Improving a nanobody against an acyl carrier protein

The target is an acyl carrier protein from Actinomycetes: MDTSQEAIARWCQEYVAELLEVPASSLGLDTDFDKLGIDSALAVSLLMEVEERYDVDLSPETLFENPNLNAVAAYLHEQLRQRVAP

The starting nanobody, numbered sequentially along its chain, is: QVQLVETGGGLVQPGGSLRLSCTASGFIIRDAIMYWVRQAPGKGLEWLSGIVGEEAKTSYARSVKGRFTISRDNAKNTLYLQMNSLQPDDTAVYFCVKVDLDLGSGSIPYYWGQGTQVTVSS

Here is the predicted structure of the unmutated complex.
């Protein structure tokens, strides 16, 4: 499983695009979730899917500090790197 | 006026099953972010499961995956937790929680029921 920030961001982009029924390329990676038309339930659904896929613990508060696809990807990438380094 | 009322707790023997219910009022559960959380004696809060939005995306903590099932009945505005293969370390107060995420304001109010006690003991 590719855990680079770019790979995580693309996977999240494709997940959200599927739920919104739009092309993934139409979803700007640096566009805030509320401007993408993503409601709170969909944003939490993304977090839940990410938690399951990458086996991490996230909270809804993560969405405030990381309000776009790249920010979530960067945060997740850092969490995964910290898991390996004691 | 968000209200959550848990029922269905009780005493059960190891290996047994219980179904918890949470009746919601003041909002529509179909569109909500809903969690089950427990607190065992001498421990902090442990998130167990969530069900989110119209598509009913579900997720589970690893400690309960395969044994617990979250579900809802939108017509009754009620959330459920089916608990199978219960063991003594599942003994806890179980809470139904509504998460009210507001992306625009940066606040996340959590609304809690009063909890229902589950005791697994021979």
């Amino acid at each position: 499983m590719d855990t680079s920030q770019e790979a995580i961001a693309r996977w999240c982009q494709e997940y959200v695009a599927e739920l919104l029924e739009v092309p993934a390329s139409s979803l700007g990676l640096d566009t805030d979730f509320d401007k993408l038309g993503i409601d709170s339930a969909l944003a939490v659904s993304l977090l839940m899917e990410v938690e399951e896929r990458y086996d991490v613990d996230l909270s809804p508060e993560t969405l405030f500090e990381n309000p776009n696809l790249n920010a979530v990807a960067a945060y997740l990438h850092e969490q995964l790197r910290q898991r390996v380094a004691p | 006026q968000v209200q959550l009322v848990e029922t269905g707790g009780g005493l059960v023997q190891p290996g047994g099953s219980l179904r918890l219910s949470c009746t919601a009022s003041g909002f529509i559960i179909r569109d909500a972010i809903m969690y089950w959380v427990r607190q065992a004696p001498g421990k902090g809060l442990e998130w167990l499961s969530g069900i989110v939005g119209e598509e009913a995306k579900t997720s589970y903590a690893r400690s309960v995956k395969g044994r617990f099932t979250i579900s809802r009945d939108n017509a009754k505005n009620t959330l459920y937790l089916q608990m199978n293969s219960l063991q003594p370390d599942d003994t806890a107060v179980y809470f139904c929680v509504k998460v009210d995420l507001d992306l625009g304001s940066g606040s996340i109010p959590y609304y809690w029921g009063q909890g229902t006690q589950v005791t697994v003991s021979s």

All structures and all shifts in binding described here come from computation, not from experiment.

The first step makes the replacement L103R in CDR3 of the starting nanobody, our initial template, and it is predicted to be strongly deleterious. The original leucine rests against target L63, a pairing of nonpolar side chains. With arginine, the complex can no longer be modelled reliably, so its contacts are unknown. A long, charged side chain may be a poor match for this hydrophobic spot. The template keeps L103.

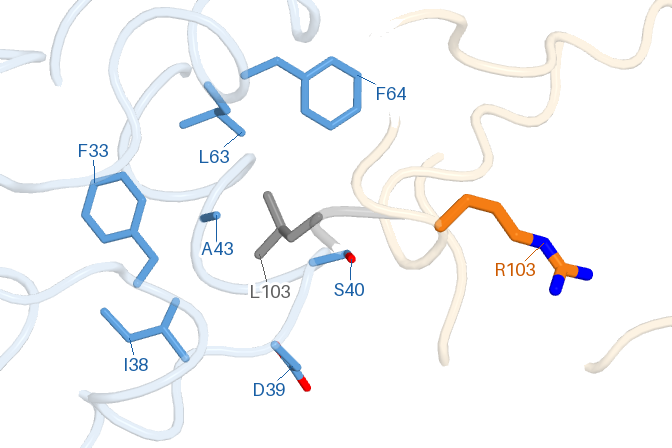
L103R is overlaid on the earlier pose near target F33, I38, S40, L63 and F64, with the old side chain gray, the new one orange and target residues blue. Dashes in these pictures mark polar contacts in a single prediction; only those that persist from model to model count as bonds in the text.

G106Y, also in CDR3, is predicted to be neutral. Glycine only grazes target F64, and tyrosine, for all its size, does no more. Placing an aromatic ring near another does not ensure that they pack together, and the replacement is not adopted.

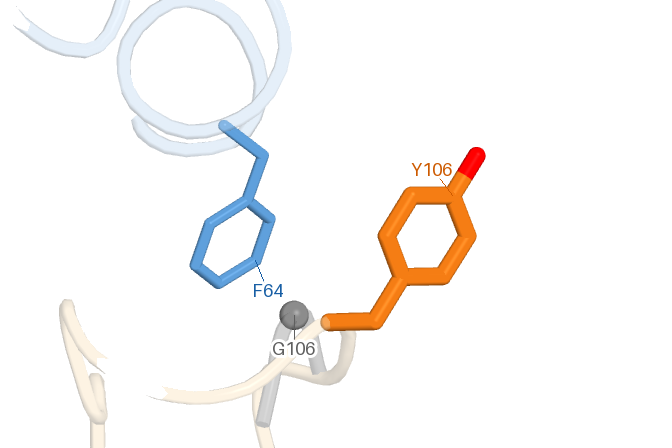
G106Y is shown with target F64.

With L103T, predicted binding is weaker. Threonine is shorter and more polar than the leucine that lies against target L63, and this variant also lacks a trustworthy placement on the target. Since threonine is uncharged, the result suggests that leucine's reach and nonpolar surface matter in their own right. Leucine stays.

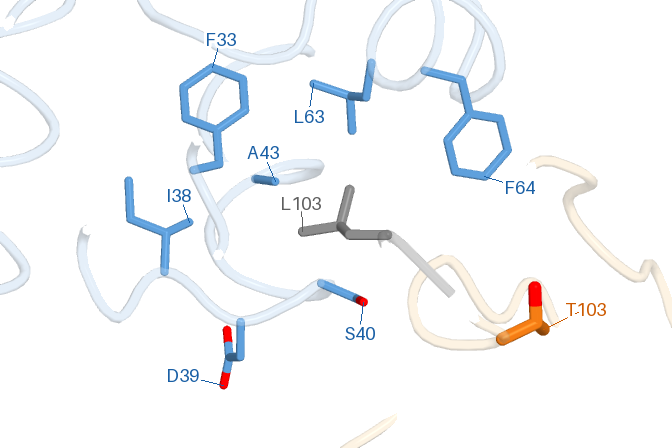
L103T is overlaid on the earlier pose, with target residues including F33, I38, L63 and F64.

The next step, E55H in CDR2, brings a large predicted gain. Glutamate hardly reaches target L19, whereas histidine settles against this helix residue. A ring that can remain uncharged is plausibly a better neighbor for leucine than a carboxylate, and shedding negative charge may also suit this acidic target. The gain comes even though binder Y110 loses its hydrogen bond to target E61. The E55H variant becomes the template.

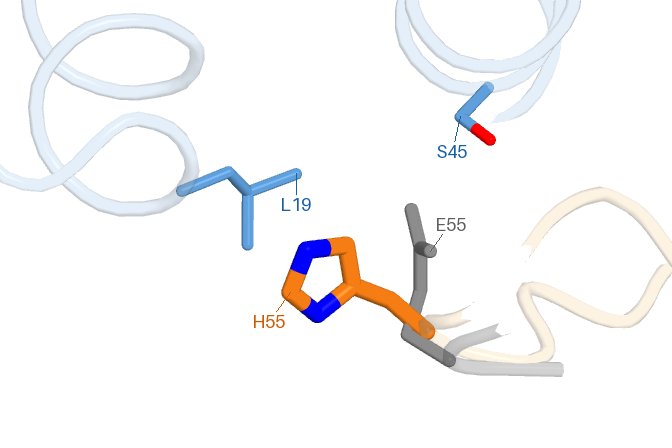
E55H is shown with target L19 and S45.

Y110K, in CDR3, is expected to hurt. In this template the tyrosine is only in marginal contact with target E61. Lysine could in principle pair with that glutamate, but in the model it makes no lasting contact with the target at all. An opposite charge nearby does not guarantee a salt bridge, and Y110 is retained.

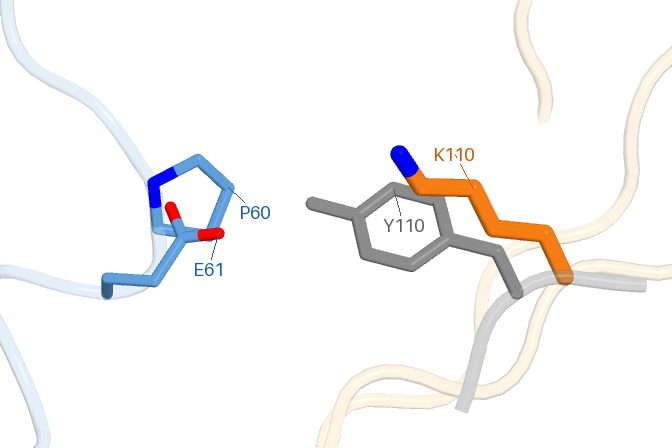
Y110K appears beside target P60 and E61.

A large predicted loss follows from I108K. This CDR3 isoleucine lies across target P60, E61 and F64, while the lysine variant yields no dependable model of the complex. Although E61 is acidic, the proline and phenylalanine rings give the patch a largely nonpolar character, which probably suits a hydrophobic side chain better than a charged one. The template is unchanged.

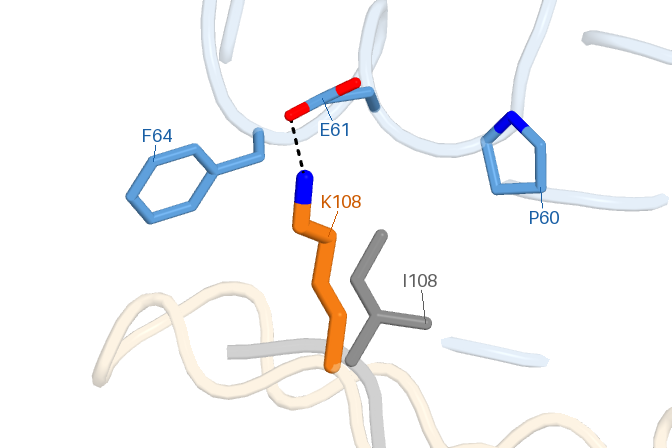
I108K is shown with target P60, E61 and F64.

Back in CDR2, H55L is predicted to be deleterious. Leucine might seem a natural partner for target L19, yet it only brushes the residue that histidine sits against. The hydrogen bond from binder Y110 to target E61 returns without making up the difference. Shape appears to matter here as well as hydrophobicity, and H55 stays.

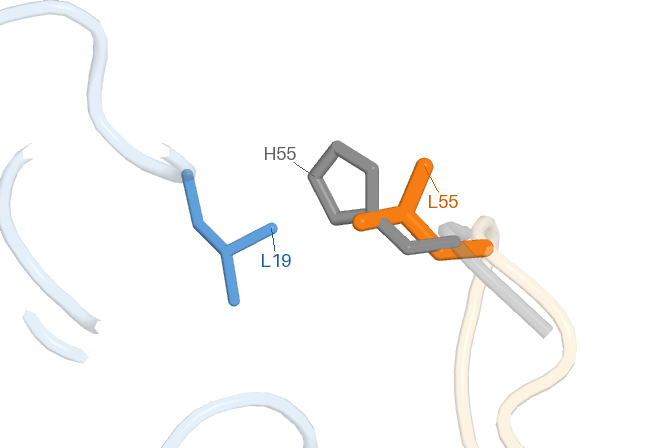
H55L is shown next to target L19.

I108Q gives weaker predicted binding. Glutamine forms a hydrogen bond to target E61 and still leans on F64, but it gives up isoleucine's packing against P60 and E61. Binder L101 picks up contact with target P60 instead. The likely lesson is that a new hydrogen bond need not repay the loss of well-fitted nonpolar surface, since a polar group must shed water to make it. The template keeps I108.

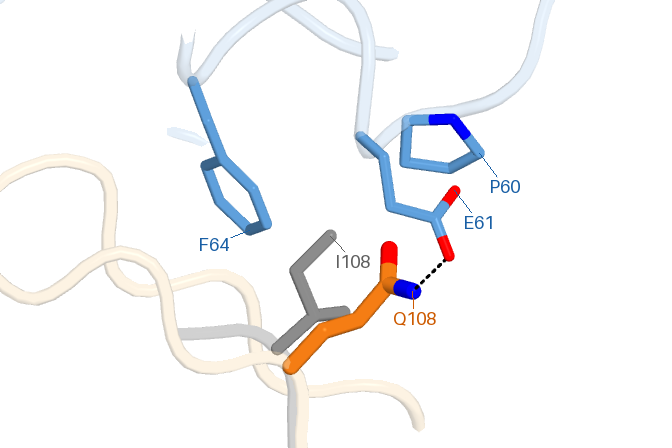
I108Q appears with target P60, E61 and F64.

P109F, at the neighboring CDR3 position, is predicted to be beneficial. Neither proline nor phenylalanine holds a stable contact with the target, so direct contacts do not explain the result. Elsewhere, binder L103 now packs against target S40, and binder Y110 regains its hydrogen bond to target E61. Exchanging the constrained proline may let the loop settle differently. F109 joins H55 in the template.

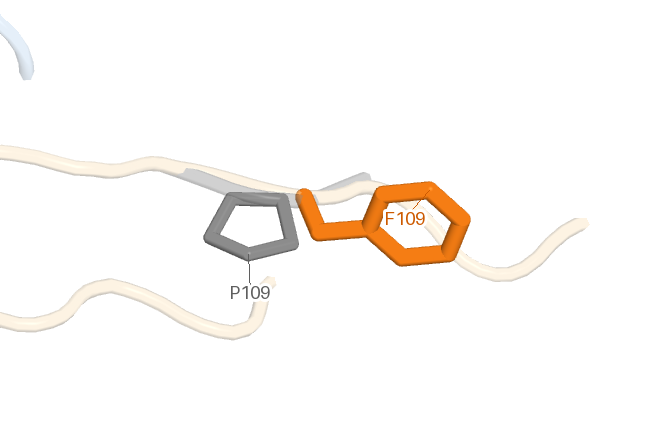
P109F is shown with no target residue close enough to draw.

The CDR2 replacement K57F is expected to hurt badly. Lysine does two jobs here: its chain lies along target S45, M48 and E49, and its charged tip forms salt bridges with target E49 and E52. Phenylalanine preserves the packing but cannot form the bridges, which points to the charge as the important feature. A new hydrogen bond from binder R62 to the backbone of target D55 does not compensate, and K57 remains.

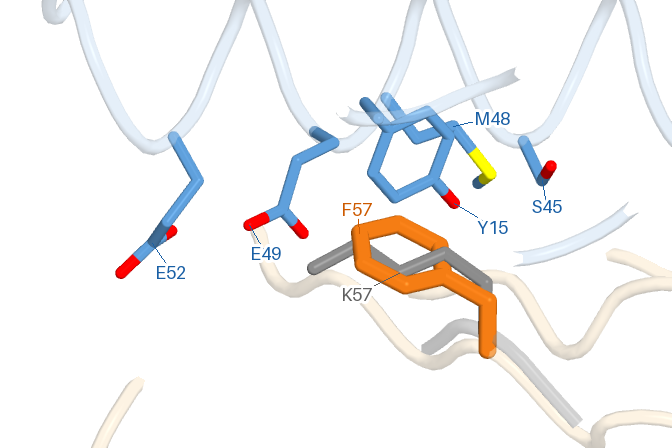
K57F is shown among target Y15, S45, M48, E49 and E52.

H55E, which restores the starting residue, produces a large predicted loss. Histidine's close contact with target L19 gives way to a glancing one from glutamate. This mirrors the earlier E55H step and shows that the modelled preference for histidine holds with F109 present. The reversal is discarded.

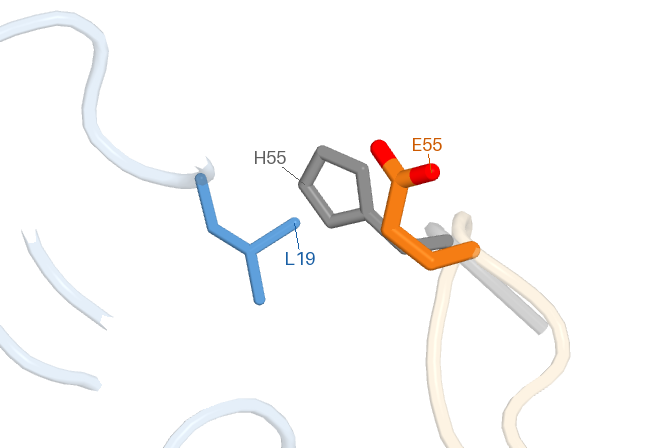
H55E appears beside target L19.

G106R is expected to help. Where glycine scarcely meets target F64, arginine lies against it, donates a hydrogen bond to its backbone and forms a salt bridge with target E65. Binder L103 loses its packing against target S40 in the process. Since tyrosine made no predicted difference here, the benefit probably comes from arginine's flexible reach and charged end more than from bulk. R106 is carried forward with H55 and F109.

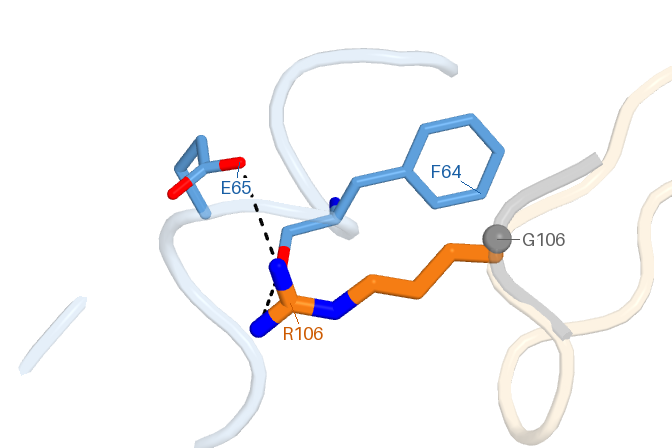
G106R is shown with target F64 and E65.

In CDR1, D31E leaves predicted binding about the same. Aspartate and glutamate both just skim target A41, so the longer side chain keeps the charge and finds no new partner. The template retains D31.

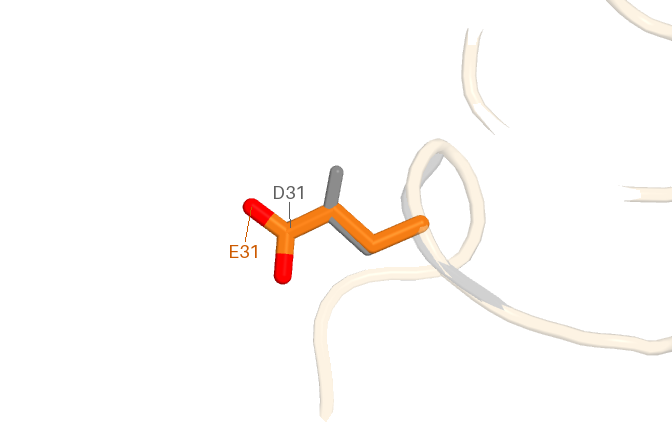
D31E is shown without target residues, as none is near enough to draw.

The following step applies L103R to the present template, and the result is a predicted loss. This time the complex can be modelled: arginine keeps contact with target L63, forms a salt bridge with target D34, and hydrogen bonds to target S40 and the backbone of I38. Meanwhile binder Y110 loses its hydrogen bond to target E61. The richer contacts at position 103 do not account for the outcome, though the cost of moving a charge out of water into partly nonpolar surroundings could. L103 is kept.

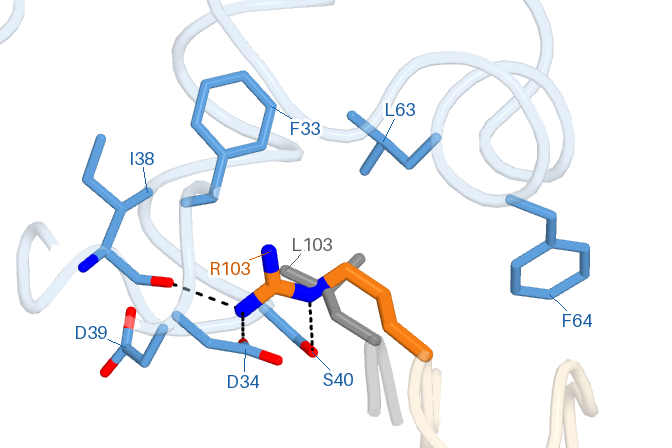
L103R appears among target F33, D34, I38, D39, S40, L63 and F64.

I108M is predicted to be neutral. Methionine covers target P60, E61 and F64 just as isoleucine does. Taken with the lysine and glutamine results, this suggests that the position needs hydrophobic character but allows some freedom of shape. With nothing gained, isoleucine stays.

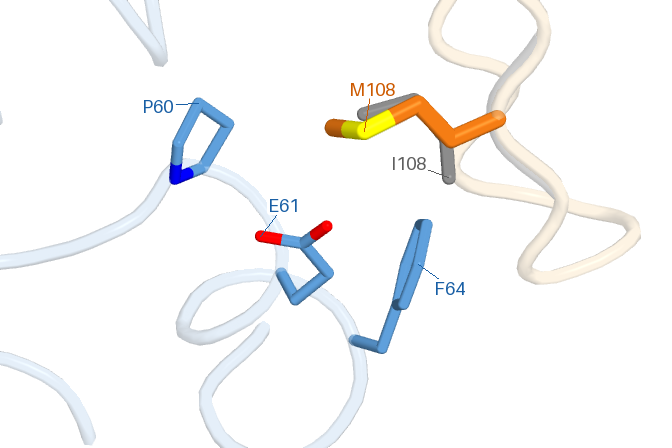
I108M is shown against target P60, E61 and F64.

Predicted binding is weaker after I33V in CDR1. The smaller valine still touches target A41 and V44, but contacts shift elsewhere. Binder V99 gains a backbone hydrogen bond to target S40, and binder L103 gains packing against target F33 and I38. On the other hand, binder R62 loses its salt bridges to target D55 and D57, as does binder R106 to target E65. Trimming this side chain may reseat the nanobody at the expense of those charge pairs, and I33 is retained.

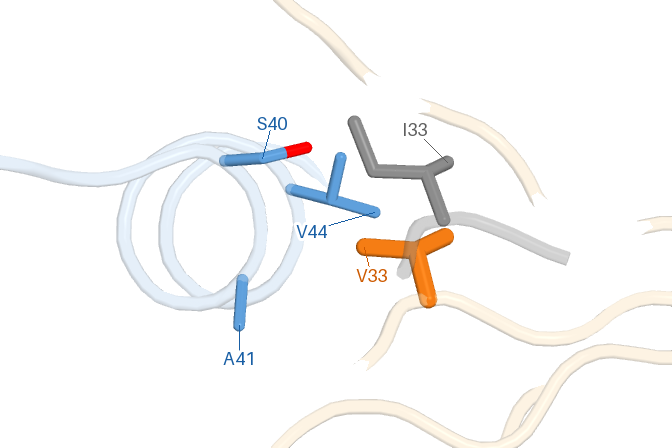
I33V is shown with target S40, A41 and V44.

H55V is predicted to be deleterious. Valine packs against target L19 as histidine does, and binder V52 adds contact with target S45, so the contacts offer no clear explanation. Because leucine also falls short, histidine's flat ring or its polar atoms may supply something that these aliphatic side chains lack. H55 remains in the template.

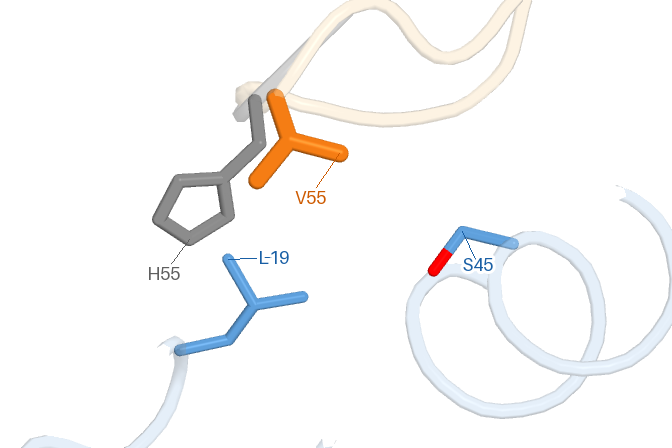
H55V appears with target L19 and S45.

K57L leads to much weaker predicted binding. Leucine keeps contact with target S45 but loses the packing against M48 and E49, along with the salt bridges to E49 and E52. Binder K65 pairs with target E52 instead, which is not enough. As with phenylalanine, removing the positive charge from this position seems costly, and lysine stays.

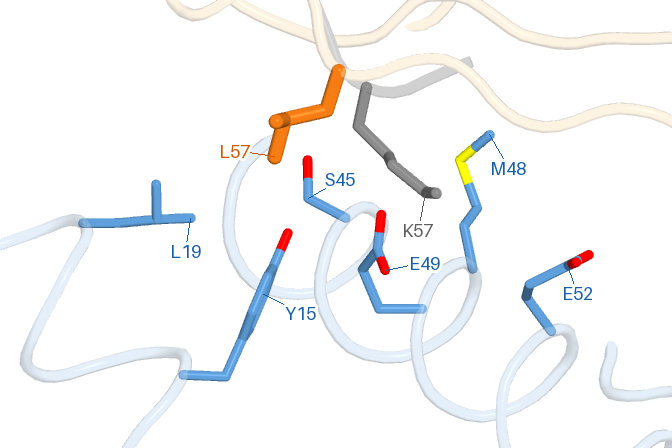
K57L is shown among target Y15, L19, S45, M48, E49 and E52.

D102N, in CDR3, is expected to make no real difference. Both aspartate and asparagine sit at the fringe of target S40 and F64. Removing a negative charge is evidently not an automatic advantage, even against an acidic protein, and the replacement is not taken up.

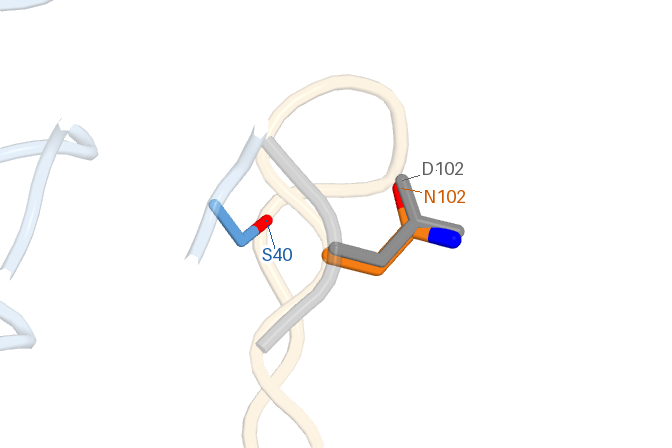
D102N is shown near target S40.

The best design overall carries E55H/G106R/P109F. Its predicted binding is much stronger than that of the starting nanobody, and its interface is modelled with confidence.

Its sequence is: QVQLVETGGGLVQPGGSLRLSCTASGFIIRDAIMYWVRQAPGKGLEWLSGIVGEHAKTSYARSVKGRFTISRDNAKNTLYLQMNSLQPDDTAVYFCVKVDLDLGSRSIFYYWGQGTQVTVSS

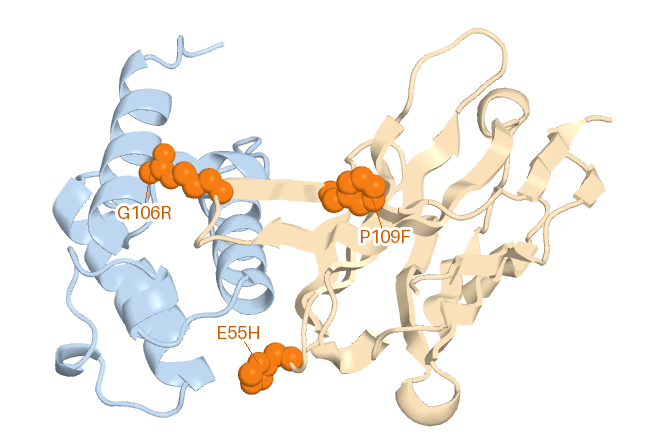
The whole final complex is shown with the target pale blue, the binder pale orange and the side chains that differ from the start as orange spheres.

Against this target, the predictions favor a binder that covers the nonpolar parts of the helices with hydrophobic side chains of sufficient size. Binder position 33 prefers isoleucine to valine against target A41 and V44. Position 103 prefers leucine against target L63, and position 108 accepts isoleucine or methionine over target P60, E61 and F64. Binder V52, S59 and L101 also pack into the modelled interface, with L101 adding a backbone hydrogen bond to target S40, although no step tests alternatives to them.

The predictions also favor positive charges where they can reach the target's acidic residues. Binder K57 pairs with target E49 and E52, and binder R106 pairs with target E65 while resting on F64. The untested framework residue R62 does likewise with target D55 and D57. Ring-bearing side chains are preferred at several other binder positions: histidine at 55 against target L19, tyrosine at 110 beside target E61, and phenylalanine at 109, which seems to act indirectly.

The replacements to avoid, by these predictions, are those that trade K57 for a hydrophobic residue, put polar or charged groups at 103 or 108, shorten I33, put lysine at 110, or exchange H55 for an aliphatic residue or, above all, glutamate. New hydrogen bonds and salt bridges alone are a poor guide to predicted binding, since they can accompany a loss when they displace a well-matched hydrophobic side chain.